# Comparing minibinder variants against Ribonuclease 3

The target is the RNase III domain of Ribonuclease 3 from Mycoplasmopsis synoviae.

Target sequence: LKAFLQKNNIEYKNIDLFIEATTHKTYSKVNKNSKDYERLEFLGDSLVGFLISDYCVREFSSLEPGELSRLRSKLVDKLALFKIAQKLKVEQIIKTGPKKARNEVLSSSNVLSDVVEALIAAIYLDQG

Starting binder sequence: MKTPEEVIEELEKEGGIKFIPNPKVSVILMAFILYLIANAYIGDFDATPEEVIRAYEEYLKKQ

A model of the two together, with the target as the first chain:
Amino acid sequence: LKAFLQKNNIEYKNIDLFIEATTHKTYSKVNKNSKDYERLEFLGDSLVGFLISDYCVREFSSLEPGELSRLRSKLVDKLALFKIAQKLKVEQIIKTGPKKARNEVLSSSNVLSDVVEALIAAIYLDQG
Amino acid sequence: MKTPEEVIEELEKEGGIKFIPNPKVSVILMAFILYLIANAYIGDFDATPEEVIRAYEEYLKKQ
Repeated sequence: LKAFLQKNNIEYKNIDLFIEATTHKTYSKVNKNSKDYERLEFLGDSLVGFLISDYCVREFSSLEPGELSRLRSKLVDKLALFKIAQKLKVEQIIKTGPKKARNEVLSSSNVLSDVVEALIAAIYLDQG
Repeated sequence: MKTPEEVIEELEKEGGIKFIPNPKVSVILMAFILYLIANAYIGDFDATPEEVIRAYEEYLKKQ
């Protein structure tokens, strides 16, 4: 995880936020002191939508609200997030249950997308 | 490694994407959002998150 953050030039004050963001429930169910990414994913979903909306309103001042909504939907859809997860290779940093559970989890496009949202929330809480 | 100028040019020419400061959001978070936007608009966007963060930081210094 630290190597991933350093490679991407993501500074951090509290590594625990990023550990939480990259922990799947198959890992946390057998490791009492760990948190899974679901709460950070919840926050990240709203953050991605908000930050993209803020950018779109400021950058595309001549677009009507319907056009802004369509643009935002294209930018935040699950497929778009999954493609970003693949480019970042986030599967390499996700903590999962052993072997069989790991294979099932890391083959899920939803899990990879959810981790990206959780990472965005971790950055927000850590850095503002 | 791409220079900040190369990243800015690719964003503007290929995607019409401009850096817009947001004082309520950290530089790192805003750069990551720009990275997401660029990847959605530019089919073969190959700048790394590190390169985008550096480009955004340099852009802000010149404002």

All structures and outcomes here are computed predictions, and none has been tested by experiment.

1. What does F32->M/L36->I do to the starting binder? In its second helix, F32 touches target L88, I120 and I123, and L36 touches target I84. The pair is predicted to strengthen binding, and this mutant becomes the current lead. I36 adds target I120, while M32 only grazes the target, so the gain may come from isoleucine, though neither change is tested alone.

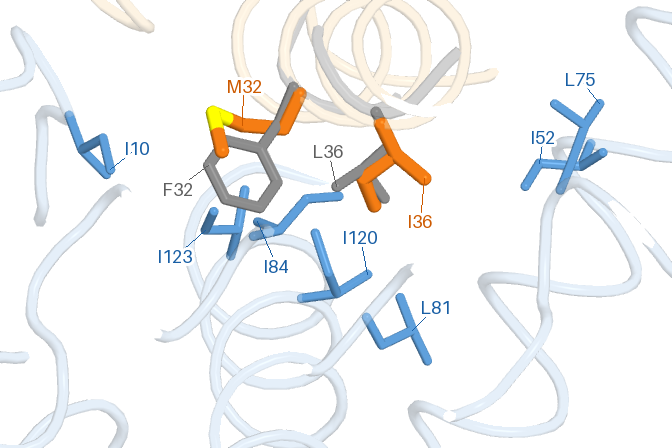
F32->M and L36->I near target I84, I120 and I123, with old side chains gray, new ones orange and target residues blue. Here and below, any dashes link polar atoms that lie close in one sampled model; some don't hold up in repeat predictions, and the text doesn't count them.

2. How does V25->F/P49->L fare? Binder loop residue V25 grazes target L51 and G128, and P49, in the third helix, meets target N8 and L88. The changes are predicted to be helpful, and both carry forward. L49 keeps the same partners, while F25 lies against target F50, L51, Y124 and G128, probably covering a hydrophobic patch too broad for valine.

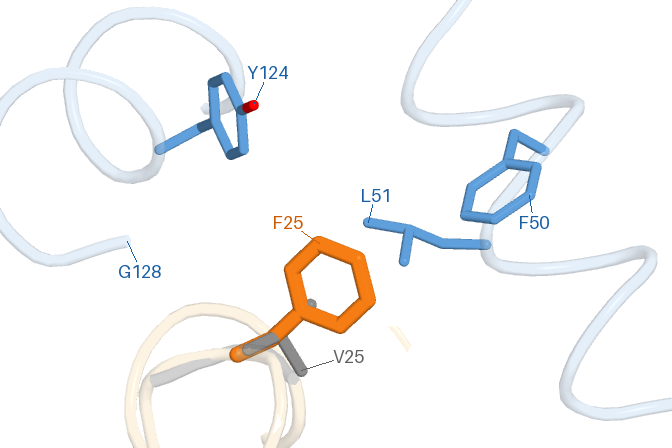
V25->F beside target F50, L51, Y124 and G128.

3. What follows from K18->M/N22->L/A40->T? In the binder's loop, K18 contacts target Y55 and E59, and N22 hydrogen-bonds to target D54; helical A40 touches target L75. This mutant is predicted to destabilize the complex greatly and is dropped. T40 still meets target L75, but M18 loses target E59 and L22 finds no lasting partner. Removing polar groups beside acidic residues may be the cost.

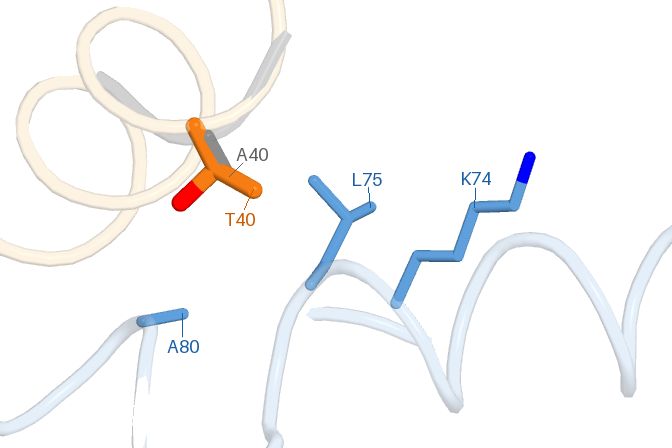
A40->T near target K74, L75 and A80.

4. What happens with F25->L/I33->L? Binder F25 covers the patch around target F50 and Y124, and I33, in the second helix, touches target L51. Binding is predicted to weaken sharply, so the current lead stays. L33 adds target I52, but L25 retains only target L51, suggesting that the ring's reach matters.

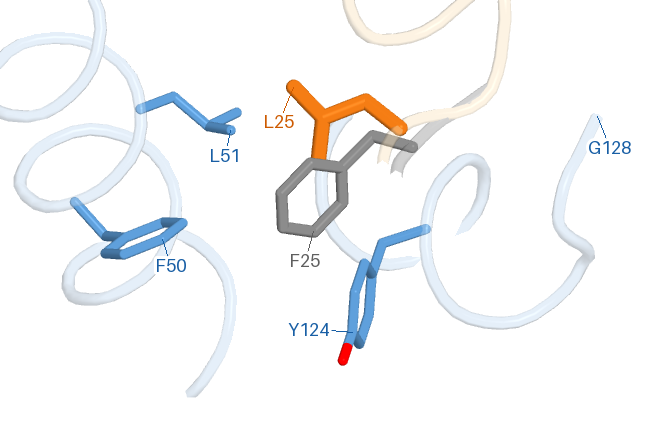
F25->L beside target F50, L51 and Y124.

5. How does F25->W/M30->V compare? Binder F25 and M30 both touch target L51, and F25 spans the surrounding patch. The pair is predicted to be harmless but offers no gain, and is not kept. V30 loses steady contact, while W25 meets target F50, L51, D54 and G128. Another aromatic ring apparently serves, and the methionine contact seems dispensable.

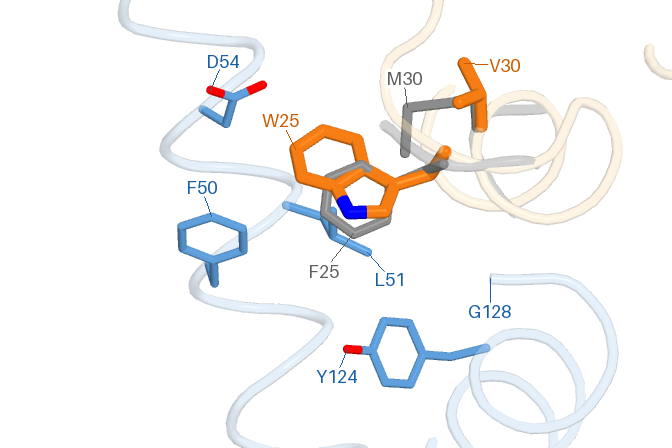
F25->W and M30->V near target F50, L51 and D54.

6. What comes of the binder loop changes I17->A/F45->L? I17 brushes target Y55 and E59, and the F45 backbone hydrogen-bonds to target K87. Together they are predicted to be harmful and are set aside. L45 keeps that bond and binder D44 gains a salt bridge to the same lysine, but binder N39 loses a backbone hydrogen bond to target K83. These scattered shifts give no clear explanation.

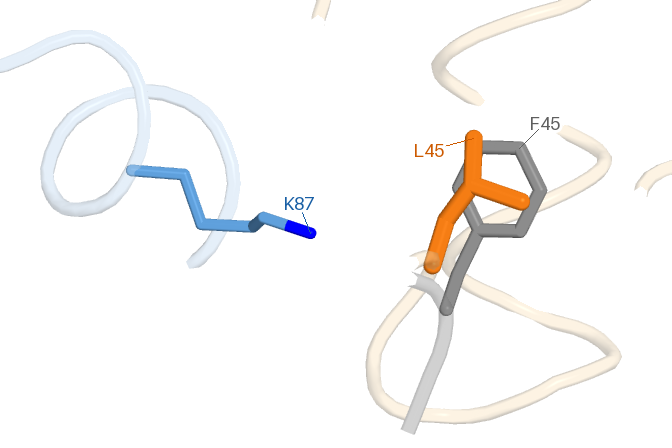
F45->L beside target K87.

7. What is the effect of I36->N/A40->L? These second-helix binder residues rest against target I84 and L75, respectively. The mutant is predicted to destabilize the complex severely and is discarded. It cannot be placed reliably on the target; a polar amide among hydrophobic residues, or crowding by leucine, could be responsible.

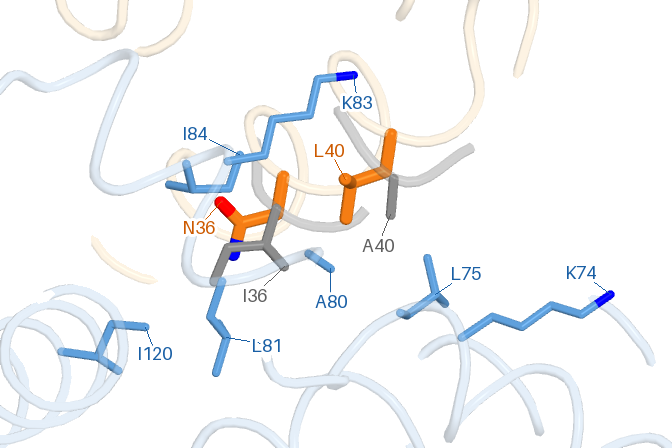
I36->N and A40->L near target L75, L81 and I84.

8. How does the binder's loop respond to I20->Y/S26->L? I20 touches target Y55, R58 and E59, while S26 meets target Q127 and hydrogen-bonds to the target G128 backbone. Much weaker binding is predicted, and the current lead stands. The new contacts are uncertain, but leucine lacks serine's hydrogen-bonding hydroxyl, which may contribute.

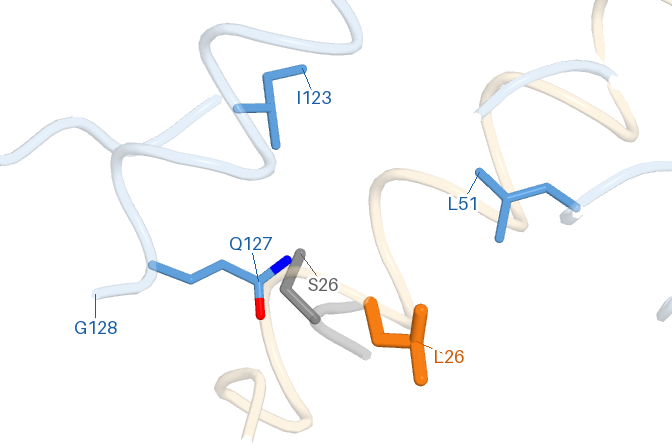
S26->L near target I123, Q127 and G128.

9. What about S26->Y/I36->W/Y41->M? Binder S26 bonds to target G128, I36 touches target I84, and Y41 touches target L71. The combination is predicted to be very harmful and is left behind. No dependable binding geometry emerges, perhaps because large rings do not fit where serine and isoleucine sit.

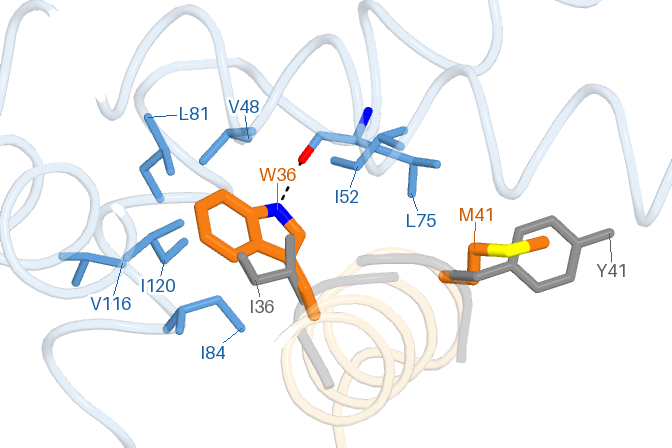
I36->W and Y41->M near target L75, I84 and I120.

10. Where does F25->M/L29->E take the design? Binder F25 covers its hydrophobic patch, and L29, in the second helix, contacts target L51, I123 and Y124. This mutant is predicted to weaken binding and is not adopted. M25 meets target L51 and D54, E29 retains only target Y124, and binder S26 loses its hydrogen bonds. A charge probably suits this nonpolar surface poorly, though the missing ring may also count.

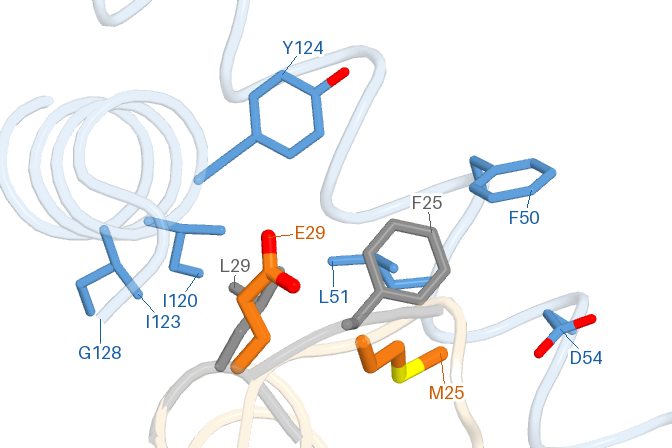
F25->M and L29->E near target F50, L51, I123 and Y124.

11. Does L49->V/E50->Y matter in the binder's third helix? L49 touches target N8 and L88, and E50 touches target N8. Predicted binding is essentially unchanged, so the current lead remains. V49 keeps the same partners and Y50 adds target N9, suggesting a tolerant part of the interface.

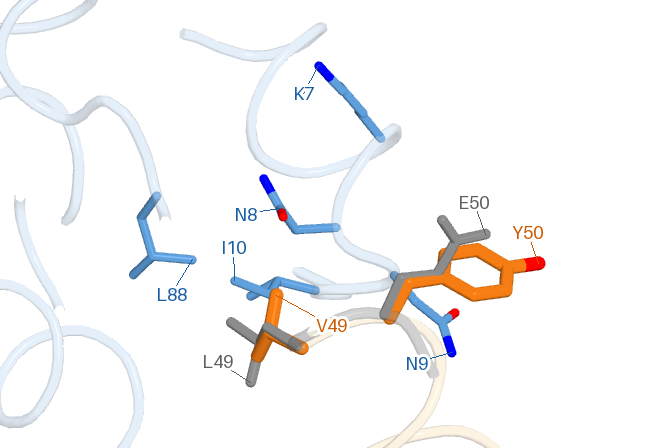
L49->V and E50->Y near target N8, N9 and L88.

12. What does I36->M/E50->T bring? Binder I36 lies against target I84, and E50 against target N8. The changes are predicted to destabilize the complex strongly, and neither is kept. The binder's placement is unreliable. Since position 50 accepts tyrosine, the loss of isoleucine's branched shape is the likelier cause, although threonine could contribute.

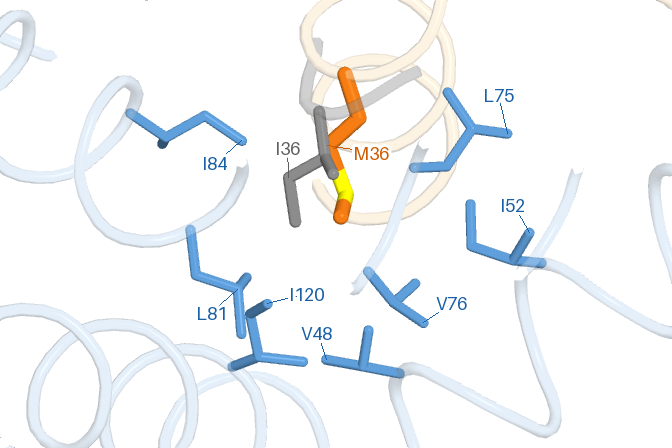
I36->M among target L75, L81, I84 and I120.

13. How does M32->F/L34->Y/Y41->K affect the binder's second helix? M32 touches target I120, L34 skims target Y55, and Y41 meets target L71. This mutant is predicted to strengthen binding greatly and becomes the current lead. The restored F32 contacts target L88, V116, I120 and I123, Y34 settles against target Y55, and K41 reaches target L75, although binder K18 and I20 lose contacts. Fuller hydrophobic packing plausibly explains the gain, but no single change can take the credit.

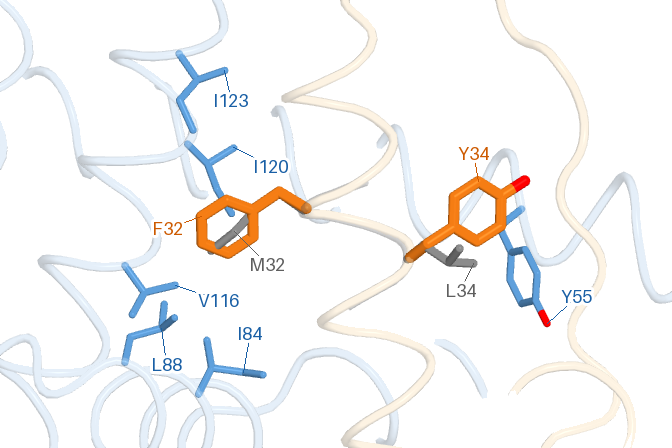
M32->F and L34->Y near target Y55, L88, V116, I120 and I123.

14. What results from I17->L/F25->V/A47->W in the binder's loops? I17 grazes target Y55, F25 covers target F50, L51 and Y124, and A47 has no regular partner. The set is predicted to be very harmful and is dropped. L17 sits closer against target Y55 and W47 brushes target K87, but V25 holds only target L51, again pointing to the lost ring.

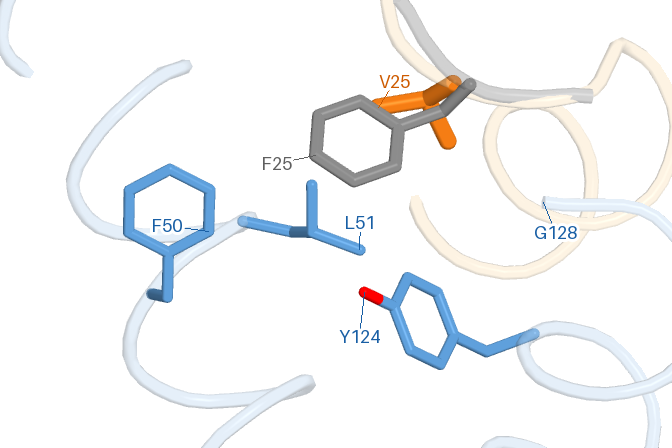
F25->V beside target F50, L51 and Y124.

15. How does G16->I/S26->N turn out? In the binder's loop, G16 lightly touches target Y55, while S26 contacts target Q127 and bonds to G128. A large loss of binding is predicted, leaving the current lead in place. I16 remains peripheral, and N26 loses the hydrogen bonds to target G128. Polarity alone may not replace serine, though losing glycine's flexibility could also hurt.

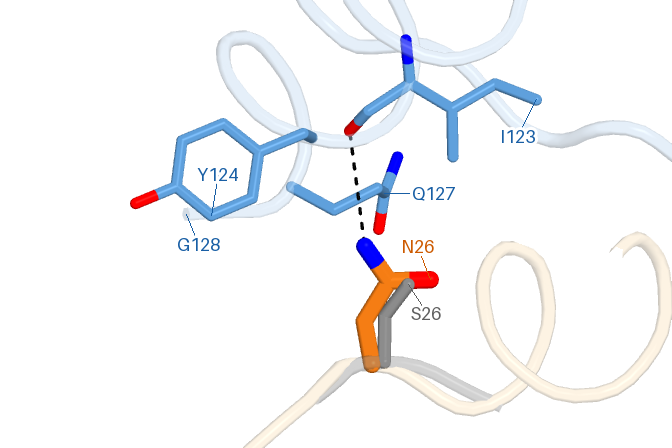
S26->N near target Y124, Q127 and G128.

16. What happens with I36->L/F45->L/I53->W? Binder I36 touches target I84, the F45 backbone bonds to target K87, and third-helix I53 meets target N9. The mutant is predicted to destabilize the complex markedly and is rejected. L45 and W53 keep those partners and L36 adds target A80 and L81, but binder I28 loses target E11 and I123. The helix may be seated less well despite the added contacts.

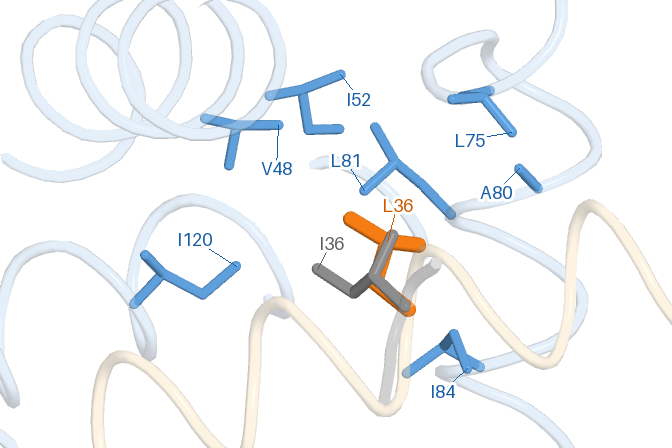
I36->L near target A80, L81 and I84.

17. What does F25->I/I33->W/K41->F do? Binder F25 covers target F50, L51 and Y124, I33 touches target L51, and K41 touches target L75. These changes are predicted to weaken binding greatly and are not kept. W33 spreads across target L51, I52, Y55 and V76, and F41 adds target Y55, but I25 only skims its patch, and binder Y34, I37 and A40 lose contacts. The new rings may displace their neighbors, compounding the loss of F25.

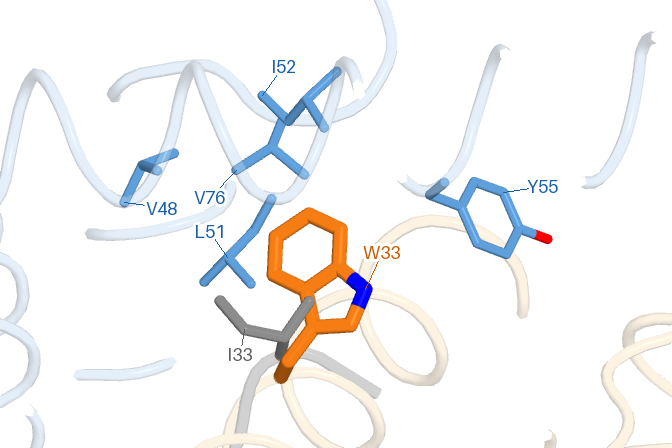
I33->W near target L51, I52, Y55 and V76.

The best design overall is mutant 13, predicted to bind far more strongly than the start. It carries V25->F/L34->Y/L36->I/Y41->K/P49->L, with position 32 back at phenylalanine.

Final binder sequence: MKTPEEVIEELEKEGGIKFIPNPKFSVILMAFIYYIIANAKIGDFDATLEEVIRAYEEYLKKQ

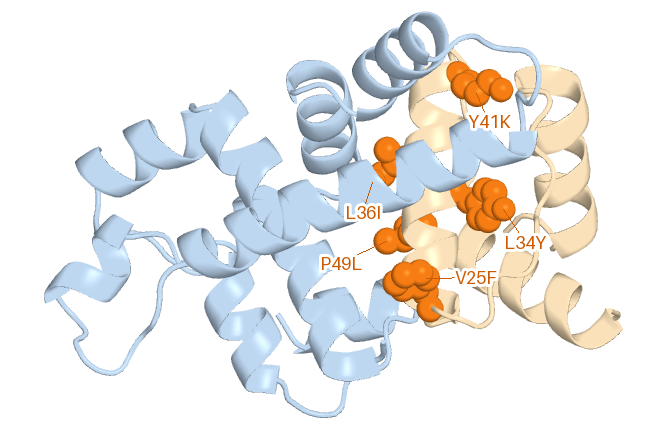
The whole final complex, with the target pale blue, the binder pale orange and side chains that differ from the start as orange spheres.

The predictions favor a largely hydrophobic binder helix, anchored by the loop just before it. In that loop, they favor an aromatic ring at position 25, over target F50 and L51, and serine at 26, bonding to the target G128 backbone. Along the helix, the preferred design has L29 and F32 against the nonpolar surface around target I123, Y34 against target Y55, and I36 against target I84. Binder positions 30, 49 and 50 appear more forgiving.

The changes to avoid in the binder are nonaromatic residues at 25, larger ones at 26, a negative charge at 29 and replacements for isoleucine at 36. Mutants that alter I33 or enlarge A40 also fare poorly. Because every mutant combines changes, each of these preferences is an inference from the series as a whole.